# Fitting an antibody to a charged face of KhpA

This site on KhpA, an RNA-binding protein from an unclassified Elusimicrobiota bacterium, posed a mixed chemical problem. Lysines, arginines and glutamates lay among isoleucines and valines, so a binder had to cover nonpolar surface without leaving nearby charges stripped of water and unpaired.

Target sequence: MKELVEYIVKSLVDNSKEVNISIDDSEIGKVIKIKVDDSDKGRIIGKQGKIIKAIRQVVAAAATKKNEKYRVEVLE

Starting antibody Fv: VH: EVQLQQFGAELVKPGASVKISCKASGYTFIDYDLDWVKQSHGKSLEWIGDIDPDAGEAVYNQKFKGKATLTVDKSSSTAYMELRSLTSEDTAIYYCARAWDGYFQHWGQGTSVTVSS VL: DIVMTQSPSSLSVSAGEKVTMSCKSSQSILDIDTDEYDLAWYQQKPGQPPKLLISGASTRASGVPDRFTGSGSGTDFTLTISSVQAEDLAVYYCQNNGDDINTFGAGTKLELK

Backbone model:
Amino acid sequence: MKELVEYIVKSLVDNSKEVNISIDDSEIGKVIKIKVDDSDKGRIIGKQGKIIKAIRQVVAAAATKKNEKYRVEVLE
Amino acid sequence: EVQLQQFGAELVKPGASVKISCKASGYTFIDYDLDWVKQSHGKSLEWIGDIDPDAGEAVYNQKFKGKATLTVDKSSSTAYMELRSLTSEDTAIYYCARAWDGYFQHWGQGTSVTVSS
Amino acid sequence: DIVMTQSPSSLSVSAGEKVTMSCKSSQSILDIDTDEYDLAWYQQKPGQPPKLLISGASTRASGVPDRFTGSGSGTDFTLTISSVQAEDLAVYYCQNNGDDINTFGAGTKLELK
Repeated sequence: MKELVEYIVKSLVDNSKEVNISIDDSEIGKVIKIKVDDSDKGRIIGKQGKIIKAIRQVVAAAATKKNEKYRVEVLE
Repeated sequence: EVQLQQFGAELVKPGASVKISCKASGYTFIDYDLDWVKQSHGKSLEWIGDIDPDAGEAVYNQKFKGKATLTVDKSSSTAYMELRSLTSEDTAIYYCARAWDGYFQHWGQGTSVTVSS
Repeated sequence: DIVMTQSPSSLSVSAGEKVTMSCKSSQSILDIDTDEYDLAWYQQKPGQPPKLLISGASTRASGVPDRFTGSGSGTDFTLTISSVQAEDLAVYYCQNNGDDINTFGAGTKLELK
């Protein structure tokens, strides 16, 4: 999962060296945390959140195949 | 640091219009939508609408169509909301907010609009 | 439109007590494509703008203490404060921000005895 999200995010940003993907366990499941350079944050969110929603859809599909549940958060 | 600067008070007469501002800094203005939220004294928050600063396109809560007009000035990184045909029901604090992943993480301090004769 | 109903309208508790407040949506707010809920909780202290506490029904915003917990699914959501502190005196709002529609609950006012 981490590698999948990292690949997608690095393809979307200008500053791929600043991309950091981590997965934390929480009370309700696993949370994928996306950190990018400040100048790239808008690209990851996208207009009206369309890009981050698409990333979440890919994650949800991949997680279903593994019988896992993930949430996706873009770190400020 | 992301900041949304609003000025504190407007006193206006019924039937007039007011235009309030929200000056953004600390981020690329055209990359994020800006939202406006009304809060009447002792009442809940009401979403007025949002604006895409790049396209200048606004989406409104149906309740506020014809009452509010959202605009931007890209050169000054400033969003504006004009409220028309003011009545006492328009007396409220008006916030601008920048959405982060669909949630309002950055808020202005609000502009108090008081409509009195 | 989706209506967000909060209860109770106010709570009065002693410091250190656990509090639970409810937010109910008039219909399910699960995004079936992402398997996430578009639900937030905000804290508003007197004289201040609202502050984001919880996103995605259960994710704490940066800098929010562990005593704040968001939970729930479907139409029923809960904000819990495990041990209330004096600085928690505020009104708490839930918000549905799905699609292009933003709807807030009426708020729950937290007071200290």

Binder residues are labelled HC (heavy chain) or LC (light chain) and numbered sequentially along each chain; unlabelled residues belong to the target. Each step was compared with the working design, the best found up to then. All structures and binding outcomes here were computed, and none was measured.

## Step 1: HC A55D + LC D33E

Predicted affinity increased with HC A55D + LC D33E, and the pair entered the working design. In CDR-H2, aspartate formed a salt bridge with K47 where alanine had made no lasting contact. In CDR-L1, the longer glutamate still lay against Q57 but now also hydrogen-bonded to it and paired with K53. Both acids met lysines, though their contributions could not be separated.

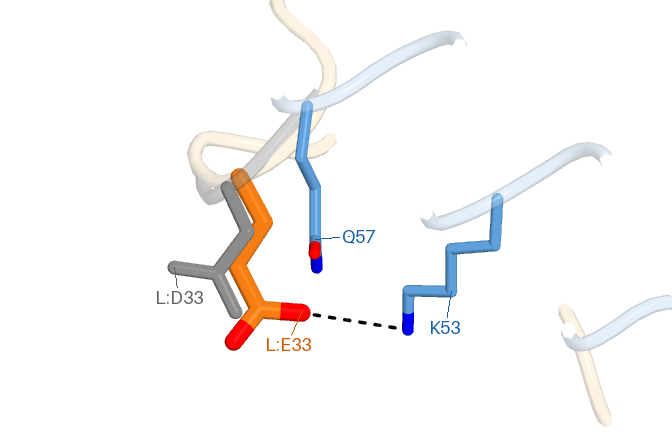
LC D33E beside K53 and Q57, with the old side chain in gray, the new in orange and target residues in blue. Each close-up shows one of several predicted models, with close polar atoms joined by dashes; a bond that most other predictions lack is treated as absent in the text.

## Step 2: LC T59I

LC T59I raised predicted affinity and was kept. This CDR-L2 threonine had hydrogen-bonded to R71; isoleucine instead rested against V31 and R71, while R71 exchanged its bond to LC S55 for bonds to LC S58 and the LC G56 backbone. The design probably gained nonpolar burial while keeping the arginine satisfied.

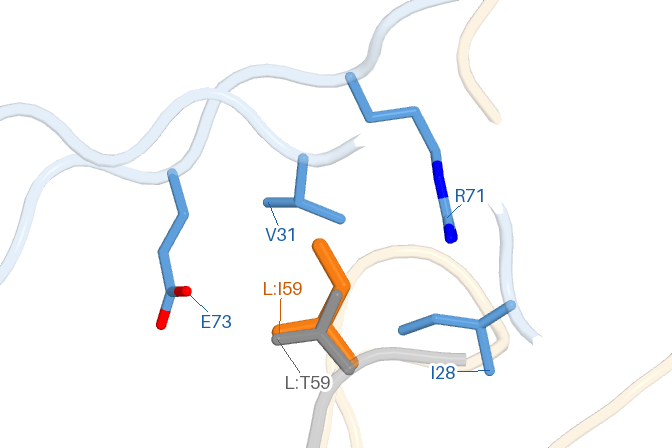
LC T59I with I28, V31, R71 and E73.

## Step 3: HC W100F + LC D35N

With HC W100F + LC D35N, predicted affinity increased, and both were carried forward. In CDR-H3, tryptophan had nestled among K41, I45, V74 and E76. Phenylalanine gave up a hydrogen bond to the V74 backbone but retained those neighbours and added L75. LC N35 only grazed A60 and K69, whereas the aspartate had leaned on K69. The smaller ring may have fitted better, but it was not tested alone.

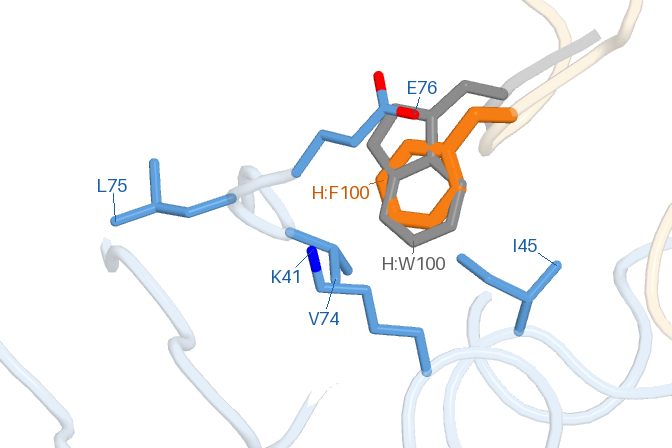
HC W100F among K41, I45, V74, L75 and E76.

## Step 4: HC R98N + HC Q105Y + LC E33T

HC R98N + HC Q105Y + LC E33T decreased predicted affinity sharply and were discarded. Previously, HC R98 had formed a salt bridge with E76, HC Q105 had brushed that residue, and LC E33 had engaged K53 and Q57. The variant could not be placed reliably on the target, so its contacts were unknown. Removing two charge pairs at once was a plausible cause.

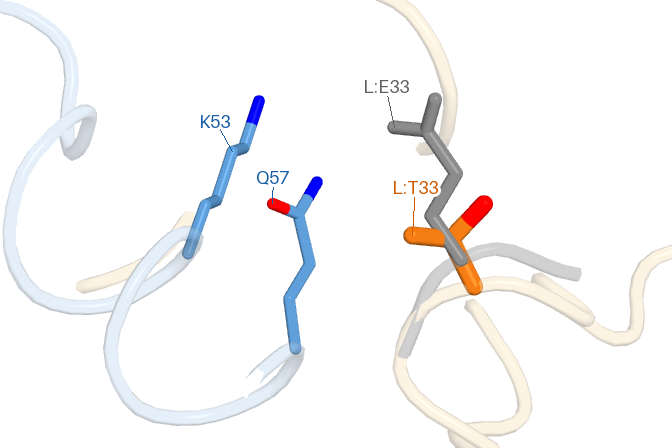
The site of LC E33T, with K53 and Q57.

## Step 5: LC E36D

Predicted affinity decreased with LC E36D, so glutamate stayed. That CDR-L1 residue had lain against R56 and R71, formed a salt bridge with R56 and hydrogen-bonded to the V72 backbone. Aspartate, one methylene shorter, preserved only the salt bridge, suggesting that charge without reach was insufficient.

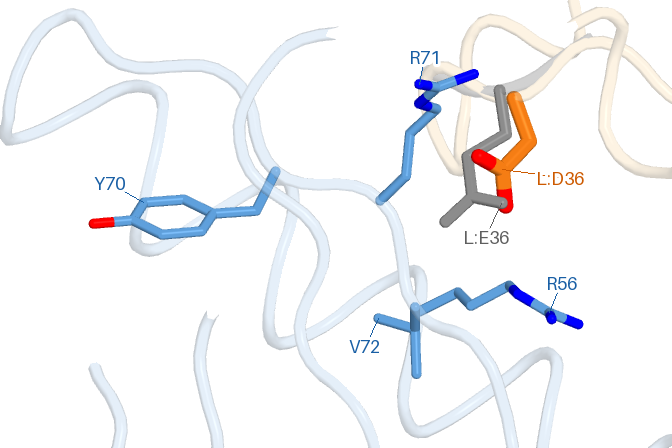
LC E36D near R56, Y70, R71 and V72.

## Step 6: HC F100Y + LC S58T

A large decrease in predicted affinity followed HC F100Y + LC S58T, and neither was retained. Tyrosine kept most of the ring contacts but traded packing on L75 for a hydrogen bond to its backbone. Threonine preserved serine's contact with I28 and bond to R71, and also pressed against R71. These modest differences did not explain the loss; burying a hydroxyl or crowding CDR-L2 could have contributed.

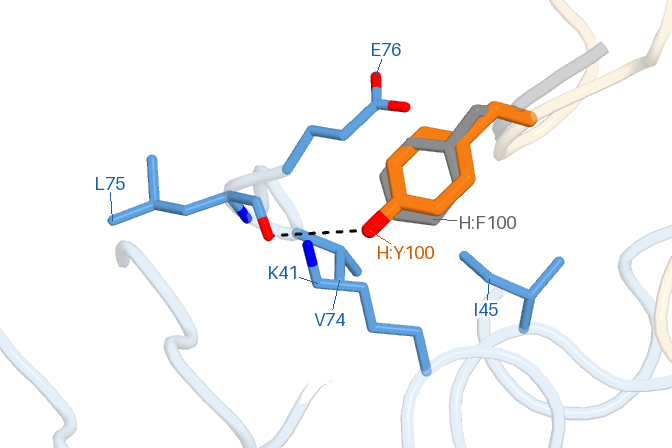
HC F100Y with K41, I45, V74, L75 and E76.

## Step 7: HC D55S

HC D55S left predicted affinity essentially unchanged, and the working design kept its aspartate. Serine lost the salt bridge with K47, but HC D54 took it over and HC D52 also met the lysine. Neighbouring acids apparently compensated. Farther away, LC E33 lost its pairing with K53.

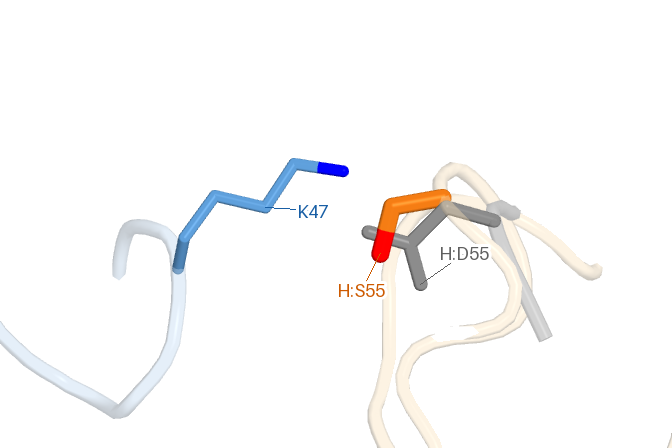
HC D55S beside K47.

## Step 8: LC E36Q

LC E36Q decreased predicted affinity and was dropped. Glutamine matched glutamate's length, retaining the packing against both arginines and the bond to the V72 backbone, but it could not form the R56 salt bridge. Read alongside step 5, this suggested that the position needed both charge and length.

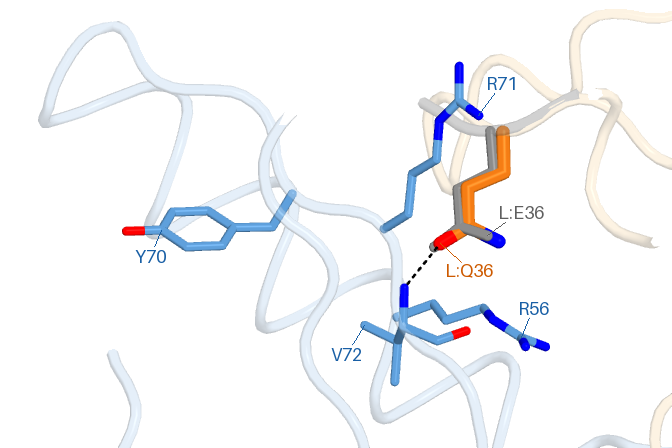
LC E36Q with R56, Y70, R71 and V72.

## Step 9: HC Y32F

Predicted affinity rose with HC Y32F, which joined the working design. The CDR-H1 tyrosine had only skimmed D38 and K41, whereas phenylalanine settled against K41 and G42. Glycine leaves a helix surface open to a flat ring, and losing the hydroxyl probably allowed a closer approach.

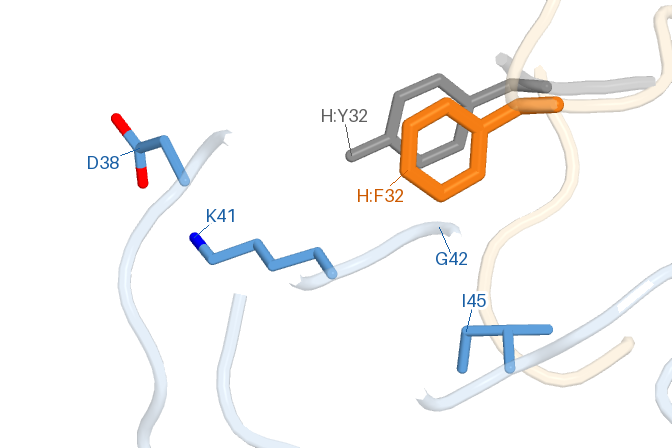
HC Y32F near D38, K41, G42 and I45.

## Step 10: HC Q105S + LC I29L + LC N102R

HC Q105S + LC I29L + LC N102R increased predicted affinity, and all three were adopted. Serine made less contact with E76 than glutamine had, and neither LC position touched the target consistently before or after. Elsewhere, HC F32 reached I45 and LC D99 formed a salt bridge with K53. The benefit may have come indirectly, through loop positioning.

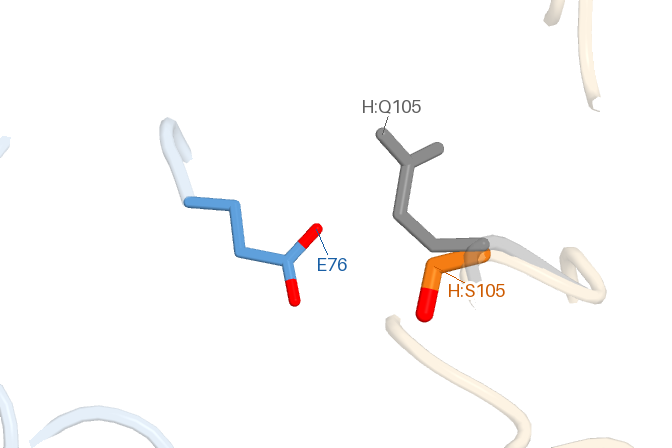
HC Q105S beside E76.

## Step 11: HC F32L + LC E36Y

Under HC F32L + LC E36Y, predicted affinity decreased steeply, and the working design stood. Leucine lost the ring's packing on K41 and G42 and scarcely reached I45. Tyrosine stayed against R56 and hydrogen-bonded to E73, but forfeited the salt bridge, the R71 contact and the V72 backbone bond. Either mutation, or both, could have been responsible.

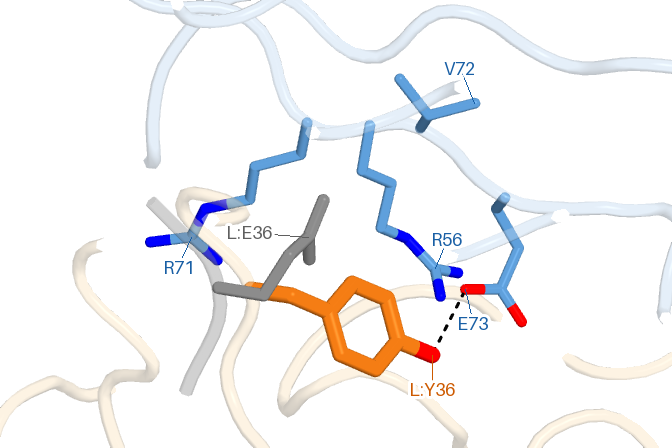
LC E36Y with R56, R71, V72 and E73.

## Step 12: HC D33E + LC T34E + LC Y37E

Predicted affinity held about level with HC D33E + LC T34E + LC Y37E, which were not adopted. HC E33 just reached Q48, where aspartate had made no stable contact. LC E34 lay against K53 and R56 as threonine had, without a salt bridge, and LC position 37 stayed off the target. The added negative charge found no partner, perhaps explaining the lack of gain.

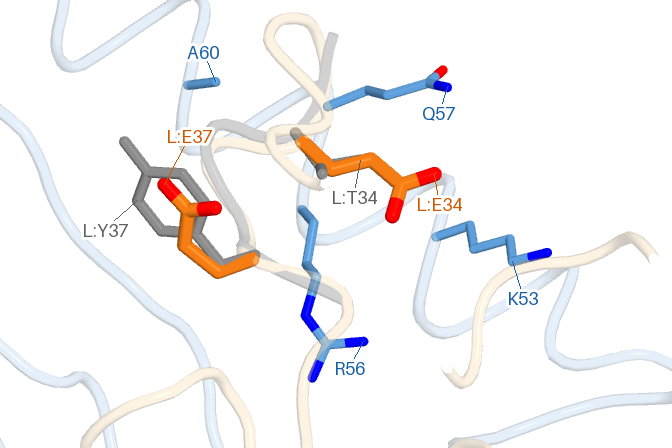
LC T34E + LC Y37E with K53, R56, Q57 and A60.

## Step 13: HC D33E + HC A99R

HC D33E + HC A99R brought an increase in predicted affinity and were kept. Neither original residue had held the target. Now HC E33 lay against Q48 and hydrogen-bonded to its backbone, while HC R99 and HC D50 also bonded to Q48; HC H106 lost its bond to E76. Since the same glutamate had only grazed Q48 in step 12, the arginine may have helped organize this network.

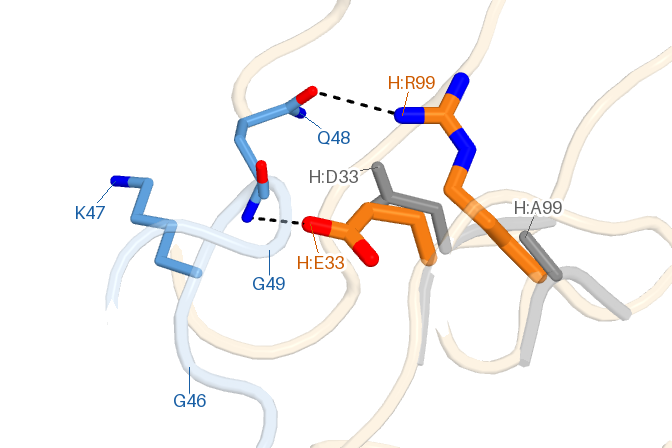
HC D33E + HC A99R beside G46, K47, Q48 and G49.

## Step 14: LC D31E

LC D31E made little difference to predicted affinity, and aspartate remained. The longer CDR-L1 side chain lost its salt bridge with K53, as did LC E33, while LC N35 gained contacts with K69 and the Y70 backbone. These shifts may have offset each other.

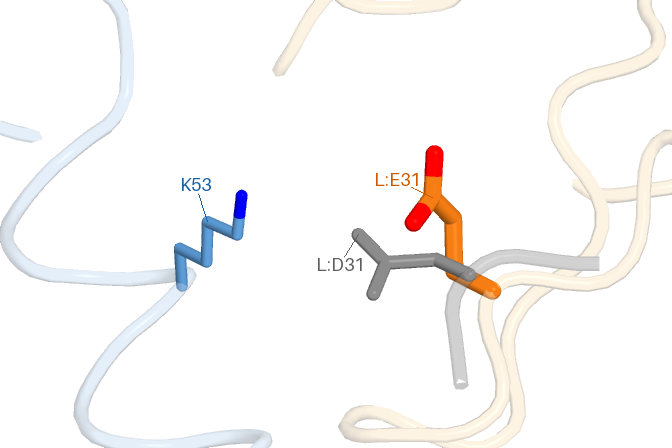
LC D31E near K53.

## Step 15: LC R60K

With LC R60K, predicted affinity was about the same, so arginine stayed. At the interface's edge in CDR-L2, it had brushed E27 and E73; lysine brushed only E73. Such glancing contacts probably contributed little.

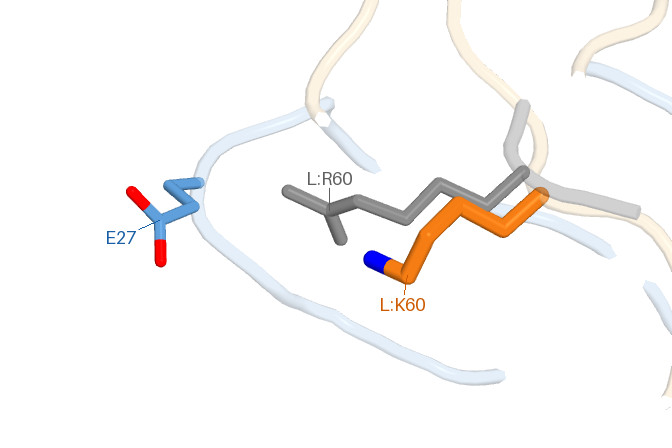
LC R60K near E27.

## The resulting design

The design from step 13 was the best overall, with a confidently modelled interface and far higher predicted affinity than the start.

Final sequence: VH: EVQLQQFGAELVKPGASVKISCKASGYTFIDFELDWVKQSHGKSLEWIGDIDPDDGEAVYNQKFKGKATLTVDKSSSTAYMELRSLTSEDTAIYYCARRFDGYFSHWGQGTSVTVSS VL: DIVMTQSPSSLSVSAGEKVTMSCKSSQSLLDIETNEYDLAWYQQKPGQPPKLLISGASIRASGVPDRFTGSGSGTDFTLTISSVQAEDLAVYYCQNNGDDIRTFGAGTKLELK

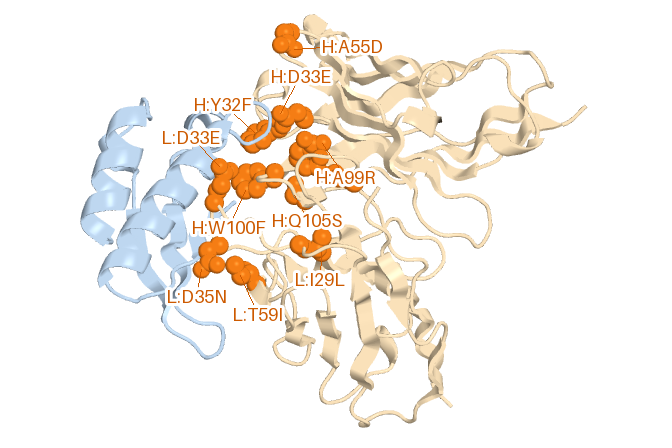
The final complex, with the target in pale blue, the binder in pale orange and side chains that differ from the start as orange spheres.

## What this target wants

The predictions favored nonpolar contacts surrounded by well-placed polar partners. Phenylalanines at HC 32 and HC 100 covered the patch around K41 and I45, and isoleucine at LC 59 covered V31 beside R71. The clearest requirement was glutamate at LC 36, charged to pair with R56 and long enough to reach the V72 backbone.

Around these, the favored design met K47 with CDR-H2 acids, K53 with LC D31, LC E33 and LC D99, R56 with HC D101, and E76 with HC R98. HC E33, HC D50 and HC R99 hydrogen-bonded to Q48. Some acids appeared individually dispensable, and extra unpaired ones brought no predicted gain.

The predictions argued against shortening or neutralizing LC E36 and against tyrosine at HC 32. Tyrosine at HC 100, threonine at LC 58, leucine at HC 32 and removal of the HC R98 and LC E33 charges also warranted caution, although each was disfavored only in combination with other mutations.